The binder, a nanobody, covered a surface of a bacterial DUF4258 domain-containing protein where an exposed β-strand lay beside a helix, presenting aromatic and aliphatic side chains among charged ones. All structures and outcomes here were computed rather than measured, so a better rank means only that binding was predicted to improve.

Target sequence: MLSSLLKAKSLIHFDFYQDGDSGKRHIAKHNVTLEEINEFFNDSVFFEKQRQDKSFIAYSRLKSGRCLKVIYRKLSKANYFIITAFDLEDLYMIQLLDKEIQ

Starting nanobody: QVQLQESGGGLEQAGDSLRLSCAASGLTLSNYVVGWFRQAPGKEREFVAYILPRDGSTYYTNSVKGRFTISRDNAKNTVYLQMNSLKPEDTAVYYCARYDLVRTGRVVTIYEYWGQGTQVTVSS

Modelled complex:
Amino acid sequence: MLSSLLKAKSLIHFDFYQDGDSGKRHIAKHNVTLEEINEFFNDSVFFEKQRQDKSFIAYSRLKSGRCLKVIYRKLSKANYFIITAFDLEDLYMIQLLDKEIQ
Amino acid sequence: QVQLQESGGGLEQAGDSLRLSCAASGLTLSNYVVGWFRQAPGKEREFVAYILPRDGSTYYTNSVKGRFTISRDNAKNTVYLQMNSLKPEDTAVYYCARYDLVRTGRVVTIYEYWGQGTQVTVSS
């Protein structure tokens, strides 16, 4: 019981979509690092919505000030498959993040 | 079941004005982020304007600043988009949307609710 409750606060782990051409993680095309993904999901407050294909979109601002958009699937409660991630450029969503994530 | 109902679309000439309305029943719109979006044929739906809950702060996409005004009438539970100096590139289906933001721990889940859309056509 107690051990299970402590594990309920465990970190989310990640698998990544890889480009067939390069064999690198797709997120590397946008200069997004593993450390940034880990911060995004495990250390920040983030917006999340589910798409019709059951994938998810999430938005957040990192401590560096970088705003990211991340597209992923949930393989389990604690394991996410990251499809892509890149800079959030939608100014209205950035403003909404700053107003609602404090 | 709550629905957003847009009205006020039509055919206009460039330079004309048009006011769109978004009415709701079953909820108080002033408690939500409410926005207008538009979708031209063959294009993705794009943001036009939103109005924040309570204090009514507004934000606009650059292409409509100075021409469009979003406003809210709390007594009528209605959000408006006043569109002045219409251009042919404003031609689109205009959608009203509201966002419900539900926080659980680190996750703020976005629930989007959309109206049916109203067609605006601007001829040159």

Residues are numbered sequentially along each chain, without an antibody numbering scheme. Initially, the binder's CDR3 paired with the strand through backbone hydrogen bonds to target Phe46 and Glu48. Its CDR2 met the helix from target Leu91 to Lys99, while framework residues Phe37 and Phe47 rested against target Tyr92. The starting design served as the reference until a variant outranked it, and each round built on the reference of the time.

The first round introduced I110L in CDR3, and the variant ranked better. Isoleucine had touched target Phe47 and Tyr59. Leucine kept Phe47 and the backbone bond to Glu48, but exchanged Tyr59 for Lys49 and Met93. Branching farther from the backbone may have helped it reach the helix in this setting. Leu110 was carried forward.

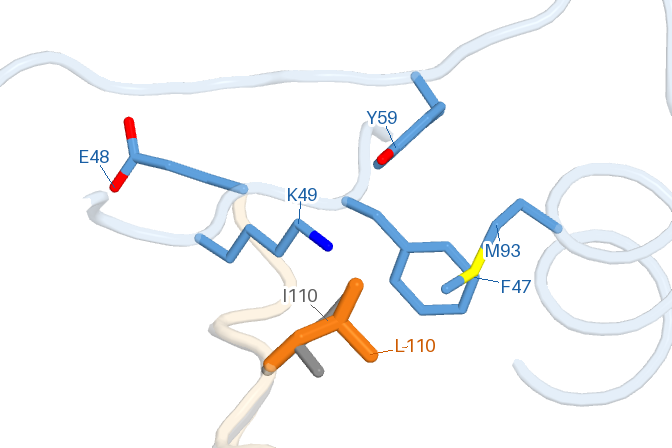
I110L near target Phe47, Lys49 and Met93, with the old side chain gray, the new one orange and target residues blue. Throughout, dashed lines are the polar contacts of just the one model drawn; the description keeps to bonds found in a majority of the models.

R103L and T109E, both in CDR3, together ranked far worse. Binder Arg103 had lain against target Val45, whereas leucine found no lasting partner. Thr109 had only grazed target Glu48, and glutamate now put a negative charge close to that acid. Lost packing and repulsion were both plausible costs.

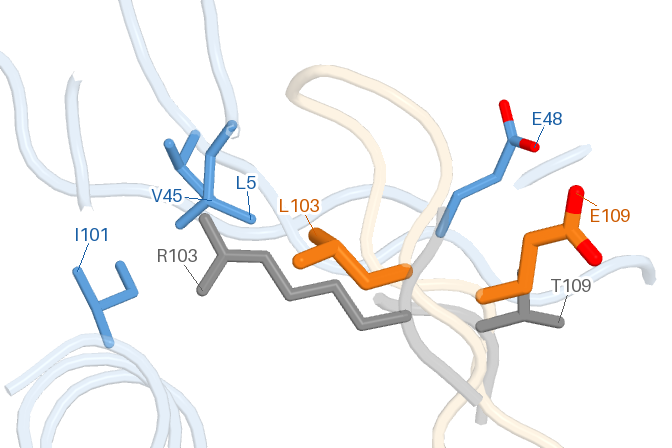
R103L and T109E with target Val45 and Glu48.

The next round combined Y99E, V108Y and L110V in CDR3 and ranked far worse. Glutamate gave up the contacts that binder Tyr99 had made with target Met93 and Leu96, and Val110 no longer reached target Phe47 or Met93. The bulky Tyr108 kept the strand pairing and touched target Val45, Phe47 and Ile101. Thinner hydrophobic packing was a likely cause, though no single substitution could be blamed.

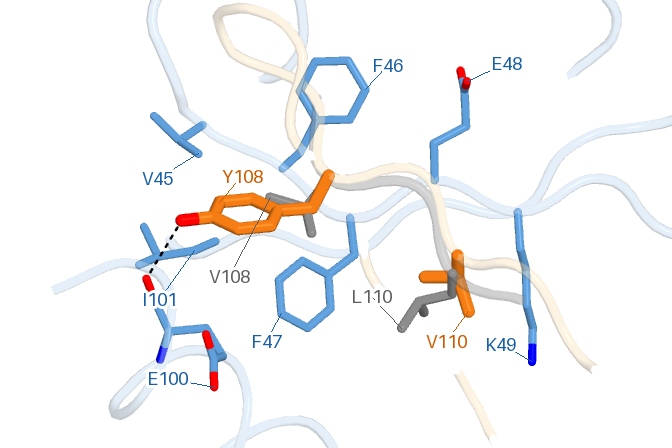
V108Y and L110V beside target Val45, Phe47, Lys49 and Ile101.

On its own, L110A ranked worse. Alanine retained the backbone bond to target Glu48 and a contact with Phe47, but fell short of Lys49 and Met93. With the main chain still paired, the loss suggested that the position needed more than a methyl group.

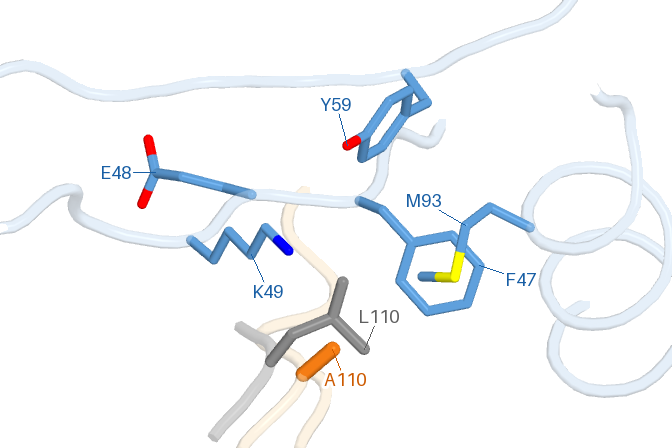
L110A near target Phe47, Lys49 and Met93.

A better rank followed the CDR3 pair T104S and V108I. Neither residue at position 104 had a stable contact with the target. At 108, isoleucine preserved valine's backbone bonds and packing on target Phe47, while touching Val45 in place of Glu100. The extra carbon may have filled this hydrophobic spot more fully, but its effect was not isolated. Both substitutions joined the reference.

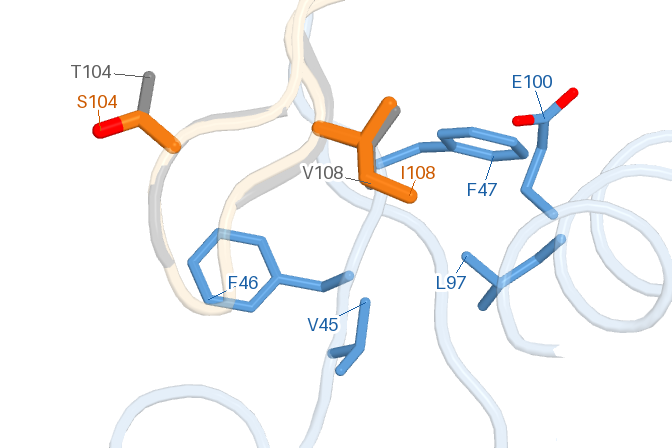
V108I and T104S with target Val45, Phe47 and Glu100.

With I108Y and E112T in CDR3, the design ranked far worse. Tyrosine kept isoleucine's partners and added target Glu100, but binder Tyr99 shifted from target Met93 to Leu96, and binder Arg103 left Val45. Threonine abolished the salt bridge from binder Glu112 to target Lys49. Either the missing charge pair or crowding by the ring could have been responsible.

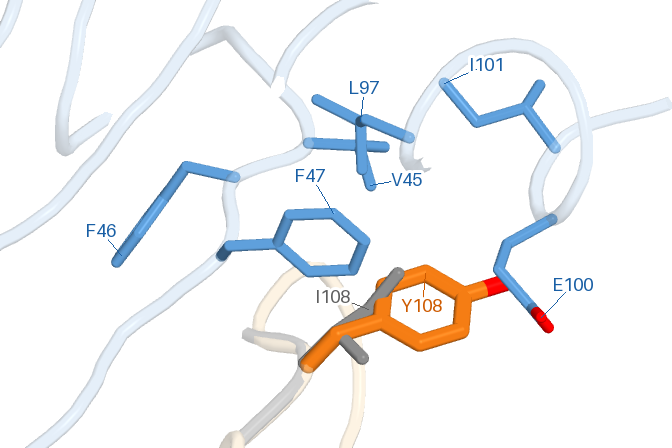
I108Y among target Val45, Phe47 and Glu100.

T109R left the rank essentially unchanged. Where the CDR3 threonine had scarcely met target Glu48, arginine packed against it and formed a salt bridge. It also approached target Lys74, whose positive charge may have offset the gain. The reference kept threonine.

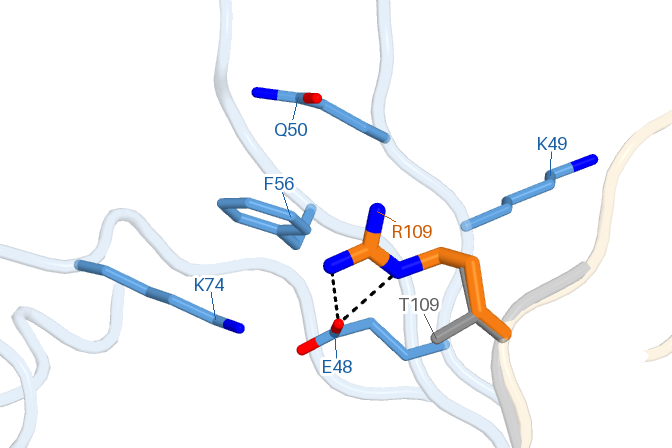
T109R near target Glu48 and Lys74.

V34T in CDR1, P53A in CDR2 and V102K in CDR3 together ranked better. None of these positions held a steady target contact before or after. Elsewhere, binder Asn31 gained a hydrogen bond to target Glu100, and binder Arg54 formed a salt bridge with Glu100 and a hydrogen bond to the Lys99 backbone. Binder Leu110 lost target Met93, and binder Tyr50 lost a bond to the Tyr92 backbone. The benefit was probably indirect, perhaps through resettled loops, and all three substitutions were retained.

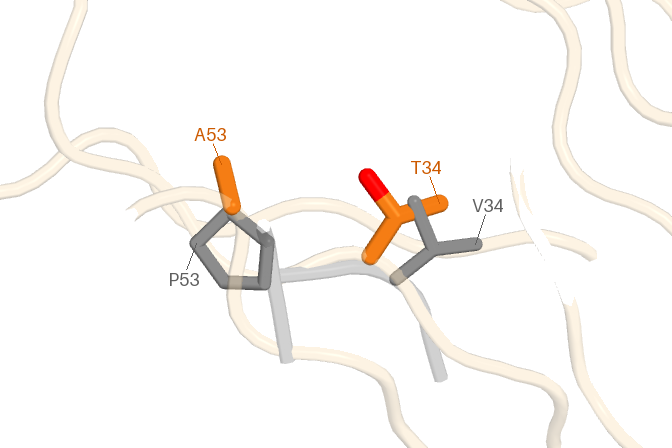
V34T and P53A, with no target residue near enough to draw.

The CDR3 combination of Y99K, I108V and T109S ranked far worse. The model could not place this variant reliably, so its contacts were unknown. Valine at 108 and a small polar residue at 109 had been tolerated earlier, which cast suspicion, without proof, on replacing the ring that touched target Met93 with a charged lysine.

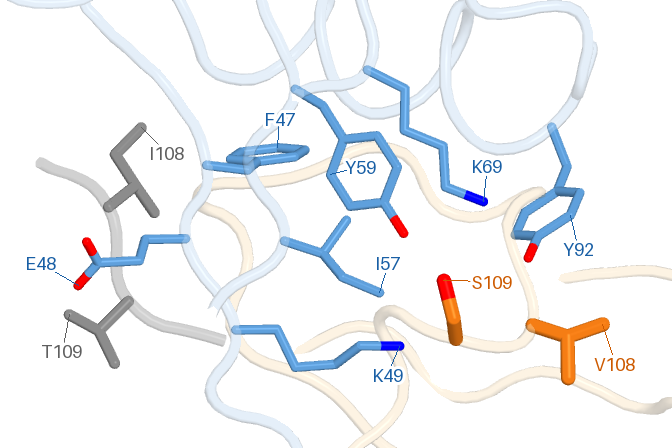
I108V and T109S overlaid on the earlier design's pose, with target Phe47, Glu48 and Lys49.

In CDR2, R54S with Y59T ranked worse. Serine lost arginine's links to target Lys99 and Glu100. Threonine hydrogen-bonded to target Gln95 but lacked the broad face that binder Tyr59 had laid across Leu91, Tyr92 and Gln95. Both ends of the helix contact were thus reduced at once.

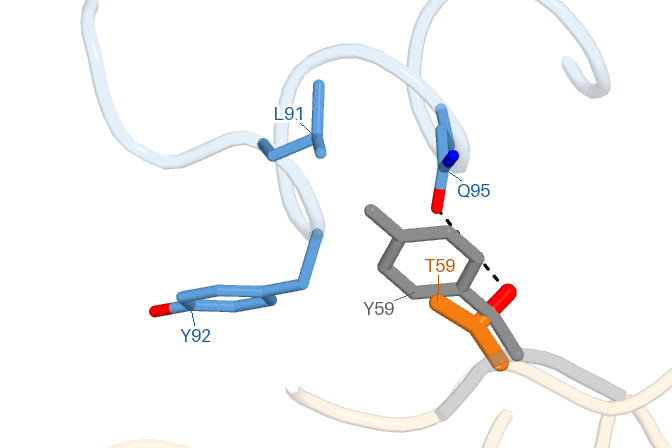
Y59T facing target Leu91, Tyr92 and Gln95.

A worse rank also came from L52Q in CDR2 with L101V in CDR3. Glutamine still lay against target Lys99, although a polar amide may have suited the lysine's hydrocarbon stem less well than leucine. The shorter valine kept target Glu100 but lost Phe47, and binder Arg54 released the Lys99 backbone.

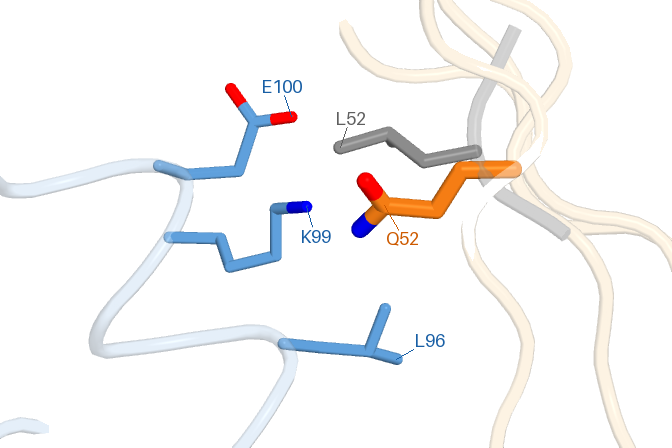
L52Q beside target Leu96, Lys99 and Glu100.

Y59D, I108D and L110I produced a design that ranked far worse. No dependable binding geometry emerged. Aspartates had replaced the binder residues covering target Tyr92 and Phe47, and the cost of burying charge against those nonpolar surfaces was a reasonable, unconfirmed explanation.

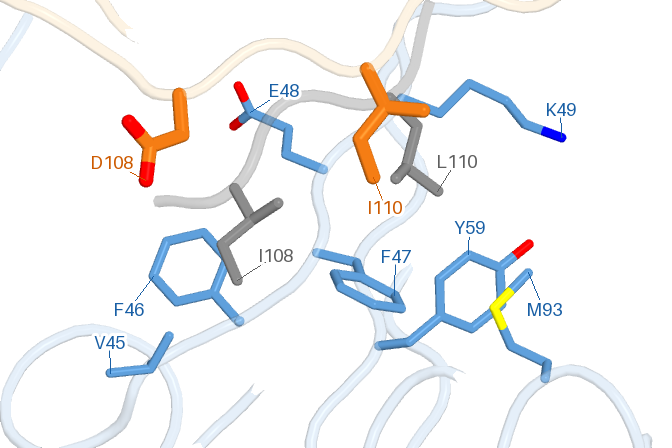
I108D and L110I laid onto the earlier design's pose, near target Val45, Phe47 and Lys49.

Another round joined D55F and Y59F in CDR2 with T109D in CDR3, and ranked far worse. Again the placement was too uncertain to read contacts. The substitutions removed the acid that paired with target Lys99, took the hydroxyl from binder Tyr59, and added an acid at the position neighboring target Glu48. Their contributions could not be separated.

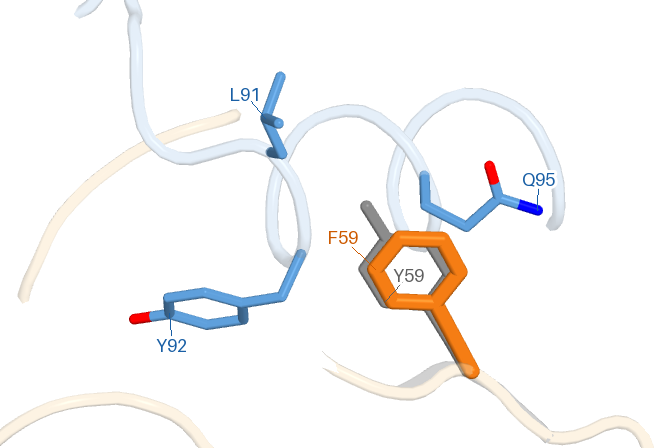
Y59F superimposed on the earlier design's pose, by target Leu91, Tyr92 and Gln95.

T109K ranked about level with the reference and was not adopted. Lysine, like threonine, only brushed target Glu48. As with arginine, a positive charge here brought no predicted advantage.

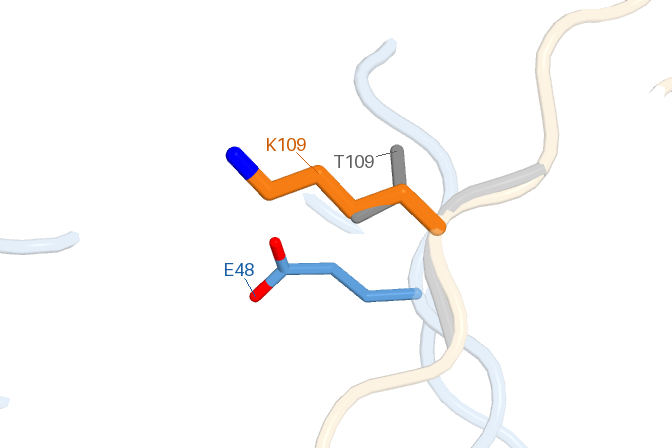
T109K beside target Glu48.

Made alone, Y59R ranked worse. Arginine packed against target Gln95 and hydrogen-bonded to it, but lost tyrosine's contacts with Leu91 and Tyr92, while binder Tyr50 slipped off Leu96. Like the threonine variant, it suggested that a polar bond to Gln95 could not replace aromatic coverage of the helix.

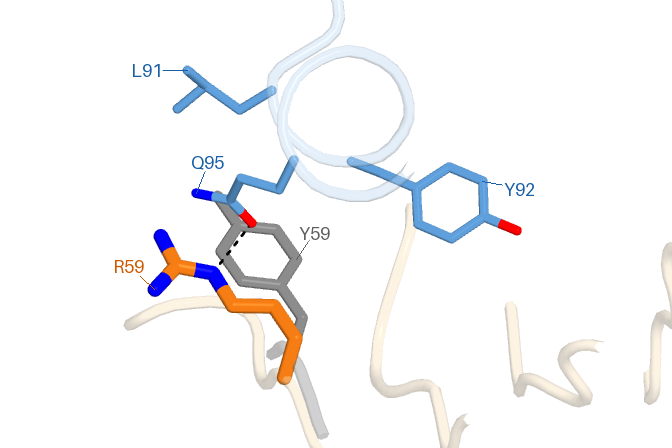
Y59R with target Leu91, Tyr92 and Gln95.

The reversion L110I made no appreciable difference to the rank. Isoleucine kept target Phe47 and the Glu48 backbone bond and added Lys49, while binder Leu101 and Glu112 lost some packing. Leucine no longer reached target Met93 in this reference, which may explain why its earlier advantage had faded. The reference stood.

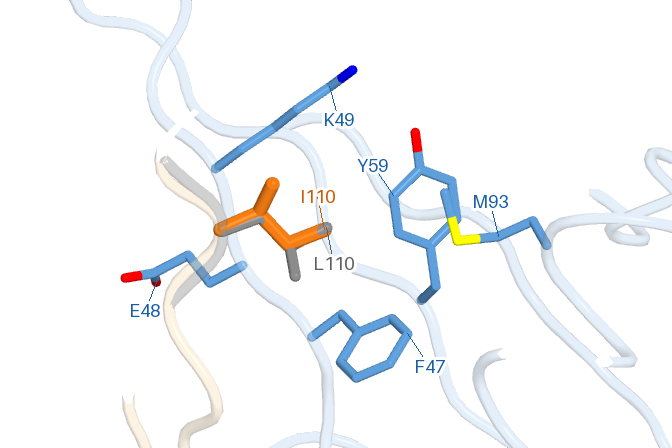
L110I near target Phe47, Glu48 and Lys49.

The best design overall carried V34T, P53A, V102K, T104S, V108I and I110L. It ranked far better than the starting nanobody, and its interface was predicted with confidence.

Final nanobody: QVQLQESGGGLEQAGDSLRLSCAASGLTLSNYVTGWFRQAPGKEREFVAYILARDGSTYYTNSVKGRFTISRDNAKNTVYLQMNSLKPEDTAVYYCARYDLKRSGRVITLYEYWGQGTQVTVSS

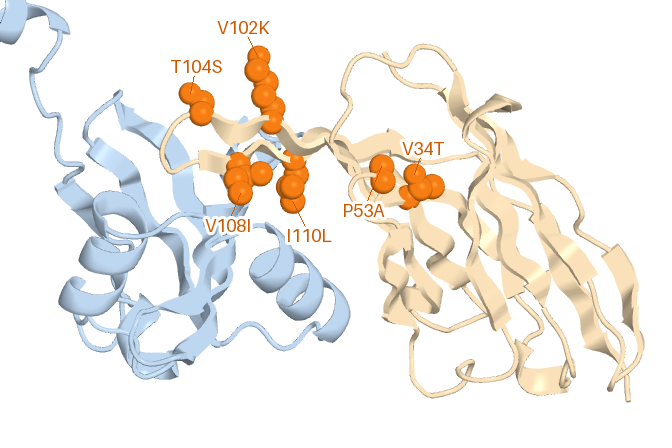
The final complex, target pale blue and binder pale orange, with side chains that differ from the start as orange spheres.

Against this target, the predictions favored a CDR3 paired with the backbone of Phe46 and Glu48, with sizeable aliphatic side chains covering Phe47: isoleucine at binder position 108, leucine at 101, and leucine or isoleucine at 110. Along the helix, they favored binder Tyr59 over target Leu91, Tyr92 and Gln95, supported by Tyr50 and the framework phenylalanines, with binder Tyr99 against target Met93. The best design also matched the surrounding charges, pairing binder Arg54 with Glu100, Asp55 with Lys99 and Glu112 with Lys49, although none of these was tested alone.

The clearest changes to avoid were shrinking binder position 110 to alanine and replacing Tyr59 with arginine, while a positive charge at 109 offered nothing. Tyrosine at 108, charges at 99 or 108, and acids at 109 were disfavored less certainly, having appeared only alongside other substitutions.